# Designing a minibinder for a HicB-like antitoxin

The target is a protein from Lacticaseibacillus nasuensis containing a HicB-like antitoxin domain, and the sequence shown may be only part of it.

Target sequence: MQVWIYPMIFTTQSDEDGQLETVSSPDWPGLVTAGRTRTAALAQTIDALATRIDAAGEAPAPGDPSHWALAANQQLVNVPVDMQAWHPATVPPDQTAQTTVQVTVPAYLTAQAAAFHIDLSMIMTHALQRFFD

The site spans a target helix (Arg38, Thr39, Leu42, Ala43, Ile46), strand residues (Ile5, Phe10, Gln75 to Asn78, Pro80) and loop residues (Val3, Asp82, Ala85). A helical binder of 68 residues faces it.

Starting binder: RKRAEIIEQLKEDMALNYEVMRELKGEVDEESFRRIFEAMLESYKGLTEEEKEELRRVFKELYEELSQ

Predicted starting complex, target first:
């Protein structure tokens, strides 16, 4: 029953709608999360890490971030993942099903998302979850 | 040595995680918060076992400060 601690890079930027926090790591290629607050970004990161650990059936050893080059708008945050407390959606089967939808958004936002390696599916899922809470 | 920096990092990380738990569940369970705290203590290199025990003694104060 172990909580895994992973160093992650939080990048703070502003866009036309305010503060944007994105989270990435050299140890987790392709993993990018985001939130309008550091708290929202952390919650997304915990879920993304736990999801990958669950799918892989094992938790990888944390890397050593001491040699990571951090820009002035970046901060190292040690992210705790408690697999015992984390539960994938255990709701009725159709709540765990995924579908692809097409949406139209301002082009500058998709360009910013691409530049910061933001996972649009995770952003949209989080926004919908918050709407229905 | 950079002990003060490690302690500051611990407090910042714990404060951020406290807010995540509060936003997701409406409250922060002390036992769950302690489990995260213990894992963080064990993850930081450069702390002796004596230093970790000292930090454990102040865990309750940290939890109470964040819960206000």
């Amino acid at each position: 029953m172990q909580v895994w601690i992973y160093p992650m890079i939080f990048t703070t930027q502003s866009d036309e709608d305010g503060q944007l926090e994105t989270v990435s790591s050299p140890d987790w290629p392709g993993l990018v999360t985001a939130g309008r607050t550091r708290t929202a970004a952390l919650a997304q990161t915990i879920d993304a890490l736990a999801t990958r650990i669950d799918a892989a059936g094992e938790a990888p050893a944390p890397g050593d971030p001491s040699h990571w080059a951090l820009a002035a708008n970046q901060q190292l945050v040690n992210v705790p993942v408690d697999m015992q407390a984390w539960h994938p959606a255990t709701v009725p089967p159709d709540q765990t099903a995924q579908t692809t939808v097409q949406v139209t958004v301002p082009a500058y936002l998709t360009a910013q998302a691409a530049a910061f390696h933001i996972d649009l599916s995770m952003i949209m899922t989080h926004a919908l979850q918050r709407f229905f809470d | 040595r950079k002990r003060a920096e490690i302690i500051e990092q611990l407090k910042e990380d714990m404060a951020l995680n406290y807010e995540v738990m509060r936003e997701l569940k409406g409250e922060v369970d002390e036992e769950s918060f302690r489990r995260i705290f213990e894992a963080m203590l064990e993850s930081y290199k450069g702390l002796t076992e004596e230093e970790k025990e000292e930090l454990r003694r102040v865990f309750k104060e940290l939890y109470e400060e964040l819960s206000q």

Every structure and outcome here is computed, without experimental confirmation. Each candidate carries edits to the binder and is compared with the parent sequence, the best design up to that point.

## The binder's first helix

Problem: Is L16K predicted to be deleterious to binding?

Solution: Yes, severely. The binder's Leu16 packs against the target's Arg38 and Leu42, whereas the lysine candidate cannot be placed with confidence. A positive charge probably suits neither the hydrophobic leucine nor the positive arginine.

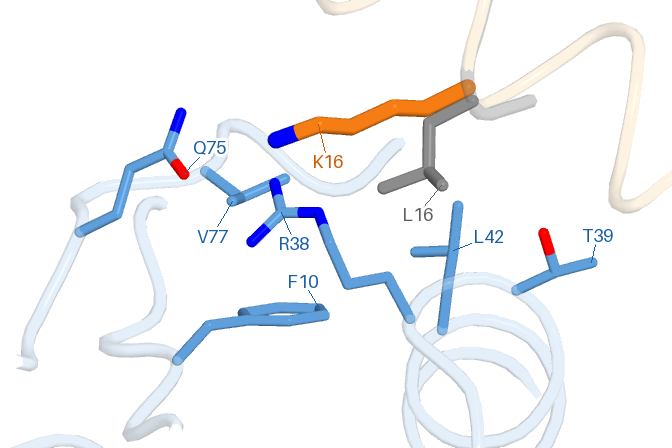
L16K, overlaid on the parent's pose near target Arg38 and Leu42, with the old side chain gray, the new one orange and target residues blue. Dashes in these pictures mark polar contacts in a single prediction; the text counts only contacts that most of the models share.

Problem: Up, down or flat: where does predicted binding go after L16E?

Solution: Down. Glutamate could in principle pair with the target's Arg38, yet again no reliable pose emerges. With both charges disfavored, this position appears to need nonpolar packing.

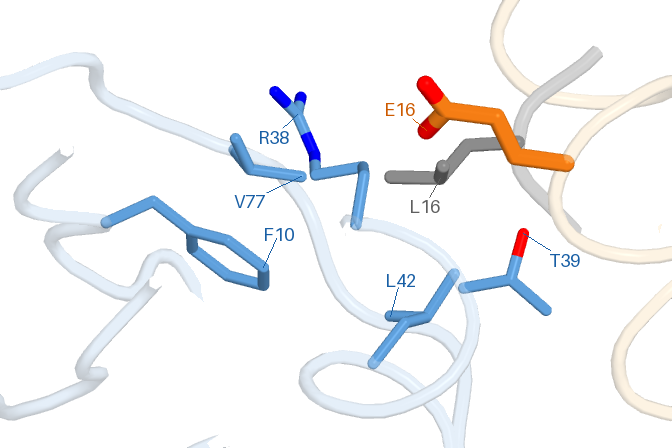
L16E beside target Phe10, Arg38 and Leu42.

Problem: If we make E12Q, do we lose predicted affinity?

Solution: No, we gain it. The binder's Glu12 only grazes the target's Gln75, while Gln12 hydrogen-bonds to it. An amide can donate as well as accept a hydrogen bond, which may explain the better fit. E12Q joins the parent sequence.

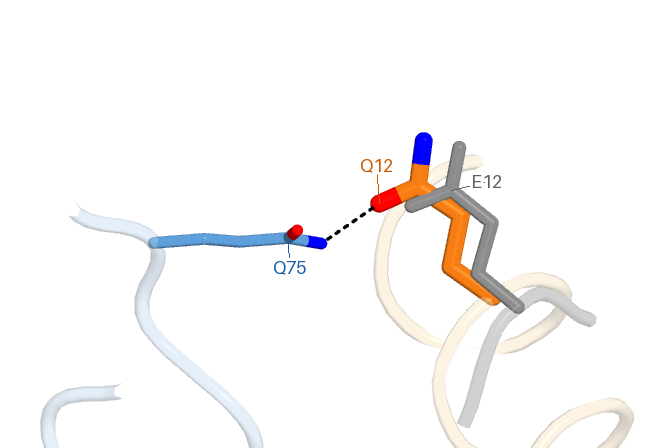
E12Q beside target Gln75.

Problem: Is D13Q bad news for modelled binding?

Solution: Yes, it suffers. The binder's Asp13 hydrogen-bonds to both the backbone and side chain of the target's Asn78. Gln13 keeps the side-chain bond but moves its backbone bond to target Leu76. The binder's Gln9 loses its own bond to that backbone, and Gln12 loses target Gln75, so the longer residue seems to disrupt its neighbors.

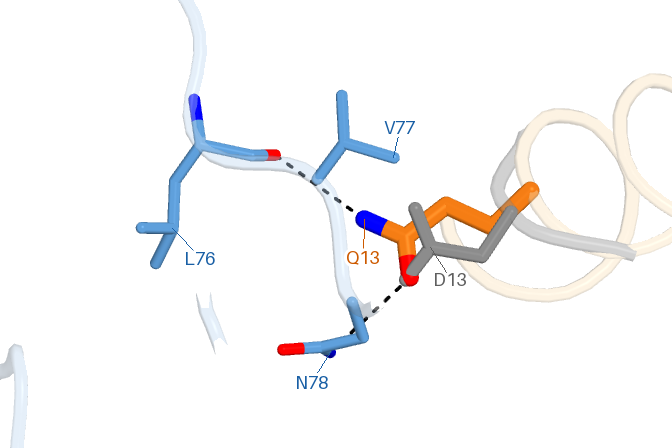
D13Q beside target Leu76, Val77 and Asn78.

Problem: Are L16I, A39G and Y44Q together expected to harm binding?

Solution: Yes, they are deleterious. The binder's Ile16 keeps target Leu42 but trades Arg38 for Val77. Gly39 lacks the methyl group that packs on target Val3 and Ile5, and Gln44 gives up tyrosine's faint contact with target Asn78. Thinner packing is a plausible cause, though no single edit can be blamed.

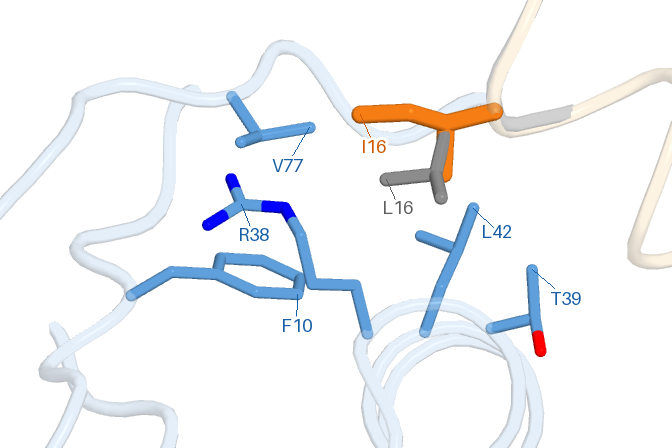
L16I beside target Arg38, Leu42 and Val77.

## The target's Asp82 loop and nearby strand

Problem: Does S32Q send predicted binding up, down or nowhere?

Solution: Up, by a large margin. The binder's Ser32 has no lasting target contact, while the longer Gln32 just reaches target Asp82 and Ala85. Elsewhere, the binder's Glu23 gains a hydrogen bond to target Thr39. These modest changes do not fully explain so large a gain. S32Q is carried forward.

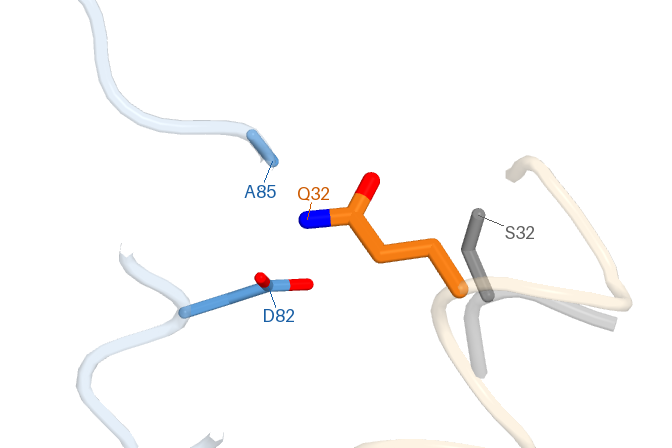
S32Q beside target Asp82 and Ala85.

Problem: Do we lose computed affinity with Q9D?

Solution: Yes, it falls. The binder's Gln9 hydrogen-bonds to the backbone of target Leu76, but the shorter Asp9 makes no stable contact. The binder's Asp13 also loses its packing and its backbone bond to target Asn78, suggesting that these strand contacts support one another.

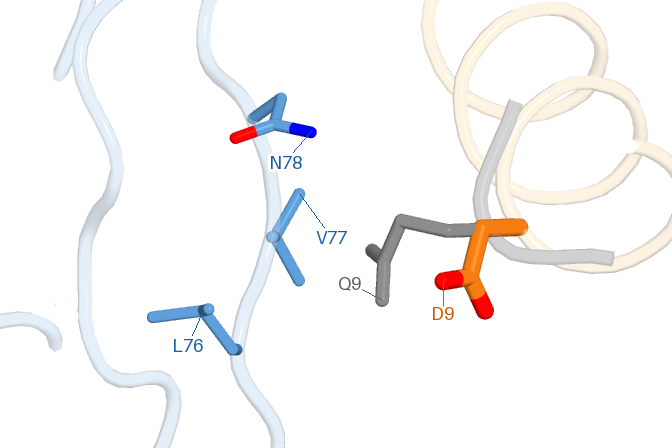
Q9D beside target Leu76, Val77 and Asn78.

Problem: Is the combination of R35T, S43P and Y44D bad news for predicted binding?

Solution: Yes, very bad. The binder's Arg35 forms a salt bridge with target Asp82, whereas Thr35 merely brushes target Val3. Pro43 loses serine's packing on target Ile5 and may distort the helix, while Asp44 loses the light touch on target Asn78. Their separate costs are unknown.

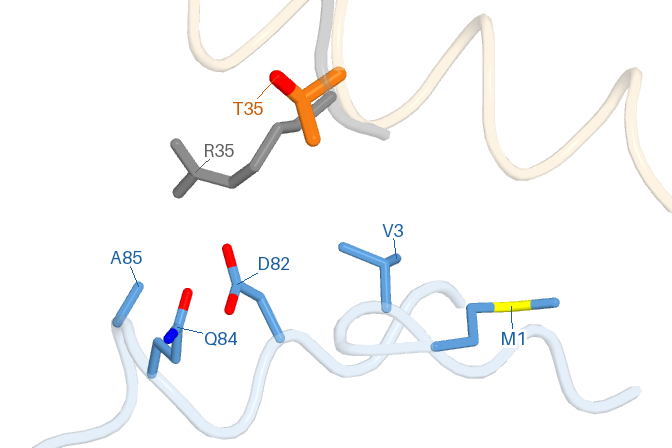
R35T beside target Val3 and Asp82.

Problem: Is D13A deleterious to binding in the model?

Solution: Yes, strongly. Alanine cannot make Asp13's hydrogen bonds to target Asn78, and its packing on target Val77 and Asn78 goes too. The binder's Gln9, Gln12 and Glu23 all lose their hydrogen bonds as well. Together with D13Q, this suggests that the short carboxylate anchors the first helix.

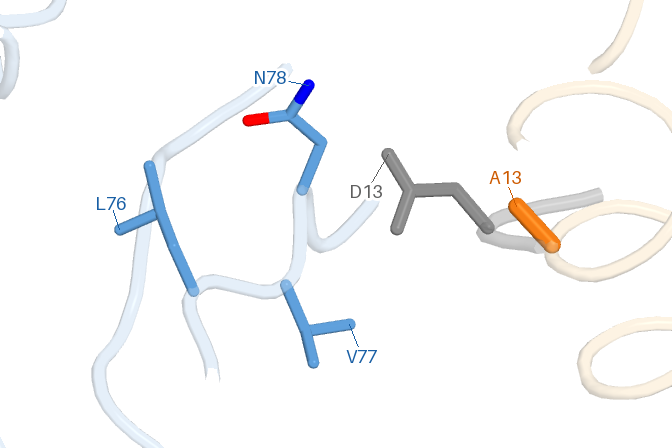
D13A beside target Leu76, Val77 and Asn78.

## The patch around the target's Leu42

Problem: Up, down or flat: how does predicted binding respond to L16M, E23K and S43A?

Solution: Sharply down. The binder's Met16 keeps leucine's target partners, now Arg38, Thr39 and Leu42, and Ala43 still packs on target Ile5. Lys23, however, loses glutamate's hydrogen bond to target Thr39, and the backbone bonds made by the binder's Gln9 and Asp13 vanish. The charge reversal is a suspect, but it is not tested alone.

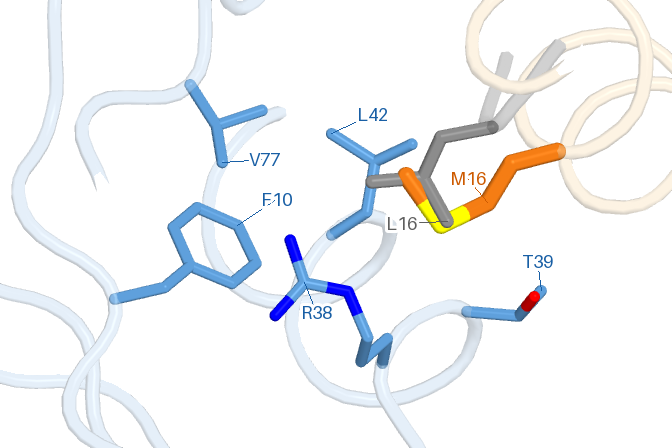
L16M beside target Arg38, Thr39 and Leu42.

Problem: If we make L16F, E19Q and R35S, is affinity expected to drop?

Solution: Yes, steeply. The binder's Phe16 adds contacts with target Phe10 and Val77, and Gln19 packs on target Thr39, which glutamate only skims. But Ser35 cannot form the salt bridge to target Asp82, and the binder's Gln12 loses target Gln75. The added packing apparently fails to offset the lost polar pairs.

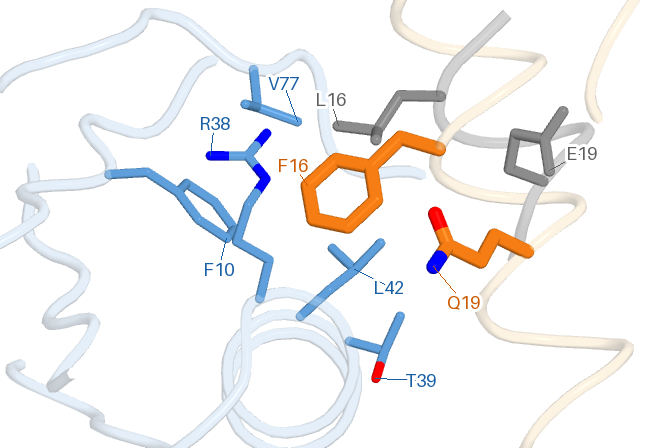
L16F and E19Q beside target Phe10, Arg38, Thr39, Leu42 and Val77.

Problem: Do L16Y, I36M and Y44W spell trouble for modelled binding?

Solution: Yes, serious trouble. In the parent sequence, Leu16 packs on the target's helix, Ile36 rests on target Pro80 and Tyr44 grazes target Asn78. The candidate has no trustworthy pose, so crowding by the larger rings is only a guess.

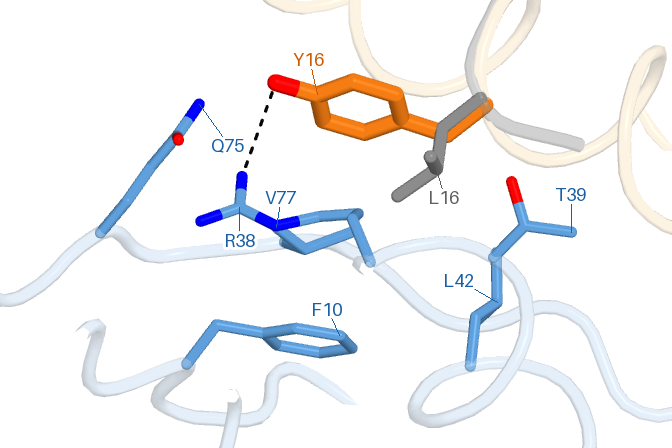
L16Y beside target Phe10, Arg38 and Leu42.

## Around the target's Pro80 and Asp82

Problem: Is Q32E predicted to be deleterious?

Solution: Yes. The binder's Glu32 packs on target Ala85 but brings a negative charge close to target Asp82. The binder's Leu16 and Glu23 also lose, respectively, packing and a hydrogen bond with target Thr39. Since glutamate and glutamine are nearly the same shape, repulsion is the likely cause.

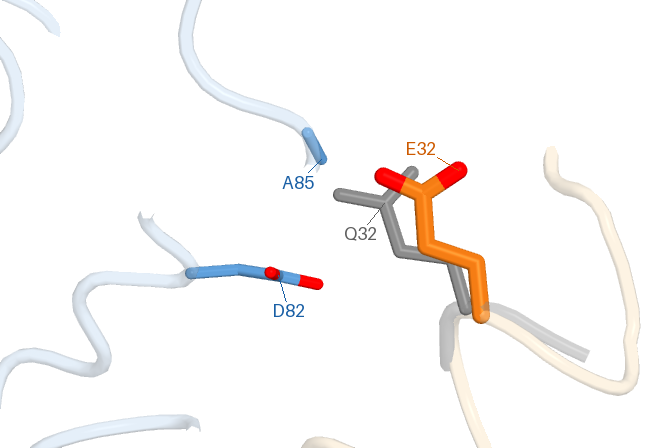
Q32E beside target Asp82 and Ala85.

Problem: Does computed binding rise, fall or hold after Q9K, M40F and E51D?

Solution: It falls. The binder's Phe40 packs on target Ile5, Asn78 and Pro80 just as methionine does, and position 51 stays clear of the target. Lys9 loses the bond to the backbone of target Leu76, while the binder's Gln12 and Asp13 each lose a hydrogen bond. The resemblance to Q9D points toward position 9 without proving it.

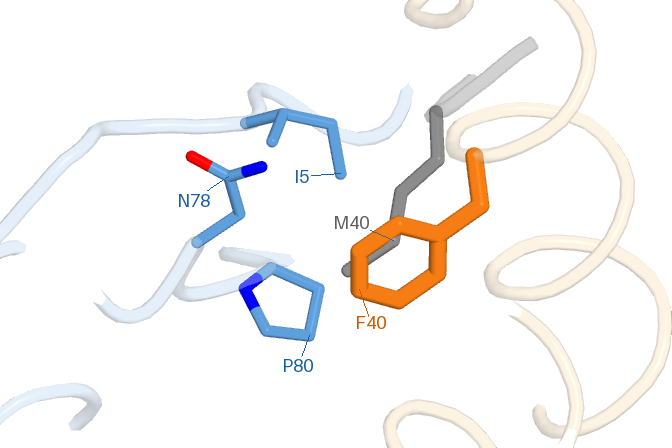
M40F beside target Ile5, Asn78 and Pro80.

## The target's Thr39 and its surroundings

Problem: Do V20A, E31A and K45G cost us predicted affinity?

Solution: No, it stays about level. The binder's Val20 packs on target Thr39, Leu42 and Ala43, while Ala20 retains only Thr39. The binder's Asn17 gains packing on target Leu42, perhaps compensating. Positions 31 and 45 have no persistent target contact before or after, and the parent sequence is unchanged.

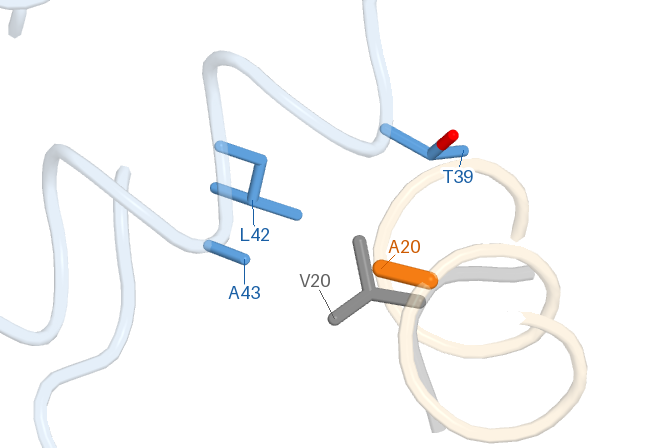
V20A beside target Thr39, Leu42 and Ala43.

Problem: Are L16F, E19N and E23M bad news for predicted binding?

Solution: Yes, it suffers badly. All three original residues touch target Thr39, Glu19 only lightly, and the candidate yields no dependable pose. Methionine cannot replace Glu23's hydrogen bond, which may contribute. Phe16 does give a pose in an earlier candidate, so the ring alone is an incomplete explanation.

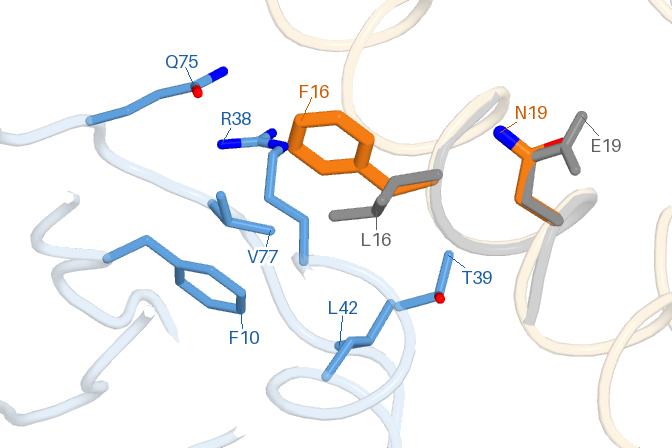
L16F and E19N, overlaid on the parent's pose near target Arg38, Thr39 and Leu42.

Problem: Is R35L expected to be deleterious to binding?

Solution: Yes. The binder's Leu35 exchanges the salt bridge with target Asp82 for glancing contacts with target Met1 and Val3, and the binder's Glu23 loses its hydrogen bond to target Thr39. This lone edit supports the idea that the missing charge pair also hurts the Thr35 and Ser35 candidates.

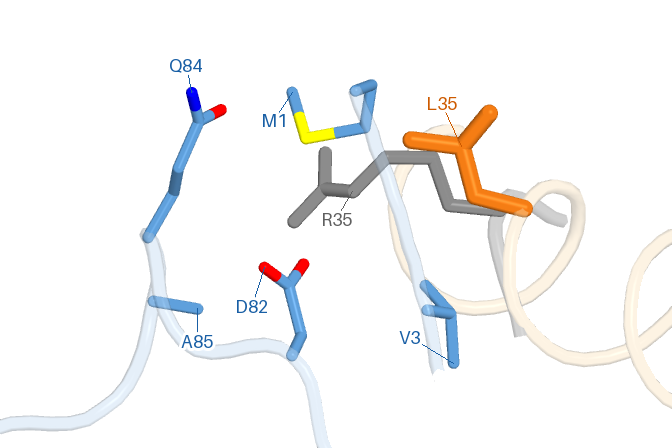
R35L beside target Met1, Val3 and Asp82.

Problem: Up, down or flat: what is the prediction for binding after V20I?

Solution: Far down. The binder's Ile20 touches the same target residues as valine, namely Thr39, Leu42 and Ala43, so the contacts do not explain the drop. Because alanine is tolerated, a tight space with no room for another carbon is a reasonable inference.

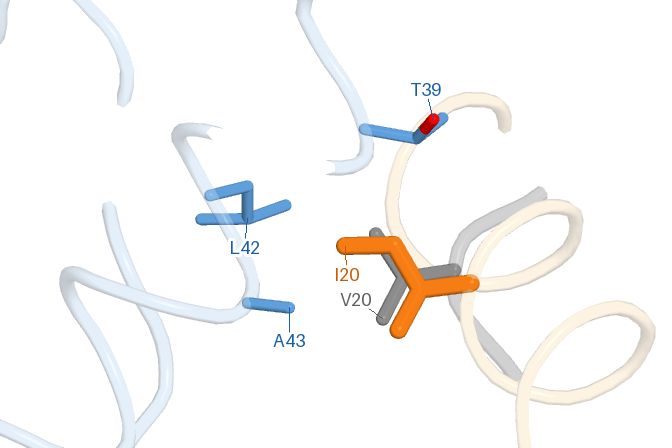
V20I beside target Thr39, Leu42 and Ala43.

Problem: If we make R3L, V20A and E53A, do we lose predicted affinity?

Solution: No, we gain it. The binder's Ala20 again keeps only target Thr39, and positions 3 and 53 make no regular target contact in either form. The contacts leave the gain unexplained, and V20A also appears in a neutral candidate, so no one edit earns the credit. All three are kept.

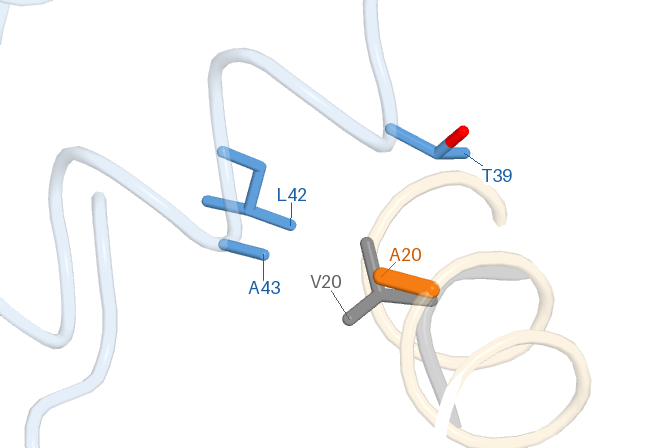
V20A beside target Thr39, Leu42 and Ala43.

## The whole interface

The best design carries R3L, E12Q, V20A, S32Q and E53A. It is predicted to bind far better than the starting binder, with a confidently modelled interface.

Final binder: RKLAEIIEQLKQDMALNYEAMRELKGEVDEEQFRRIFEAMLESYKGLTEEEKAELRRVFKELYEELSQ

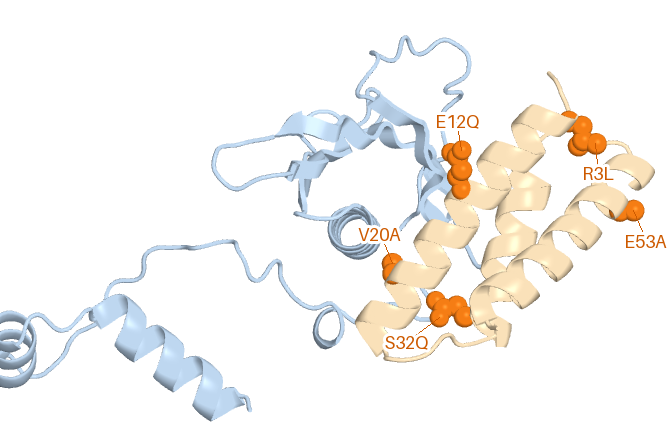
The final complex, with the target pale blue, the binder pale orange and side chains that differ from the start as orange spheres.

Along the target's strand, the predictions favor a row of hydrogen bonds from the binder: Gln9 to the Leu76 backbone, Gln12 to Gln75, and Asp13 to Asn78. Lengthening or trimming Asp13, or placing a charge at position 9, accompanies a breakdown of this network.

Against the target's helix, they favor leucine at binder position 16, a small side chain such as alanine or valine at 20, and glutamate at 23 to hydrogen-bond with target Thr39. Charges at 16 and isoleucine at 20 are disfavored. Other hydrophobic residues at 16 also fare poorly, though only alongside other edits.

On the binder's second helix, Ile36, Ala39, Met40 and Ser43 cover the target's Val3, Ile5 and Pro80. None is edited alone, so their individual requirements remain uncertain. Near the target's Asp82, the predictions favor arginine at binder position 35 and neutral glutamine at 32, and they weigh against removing that salt bridge or placing an acid beside it.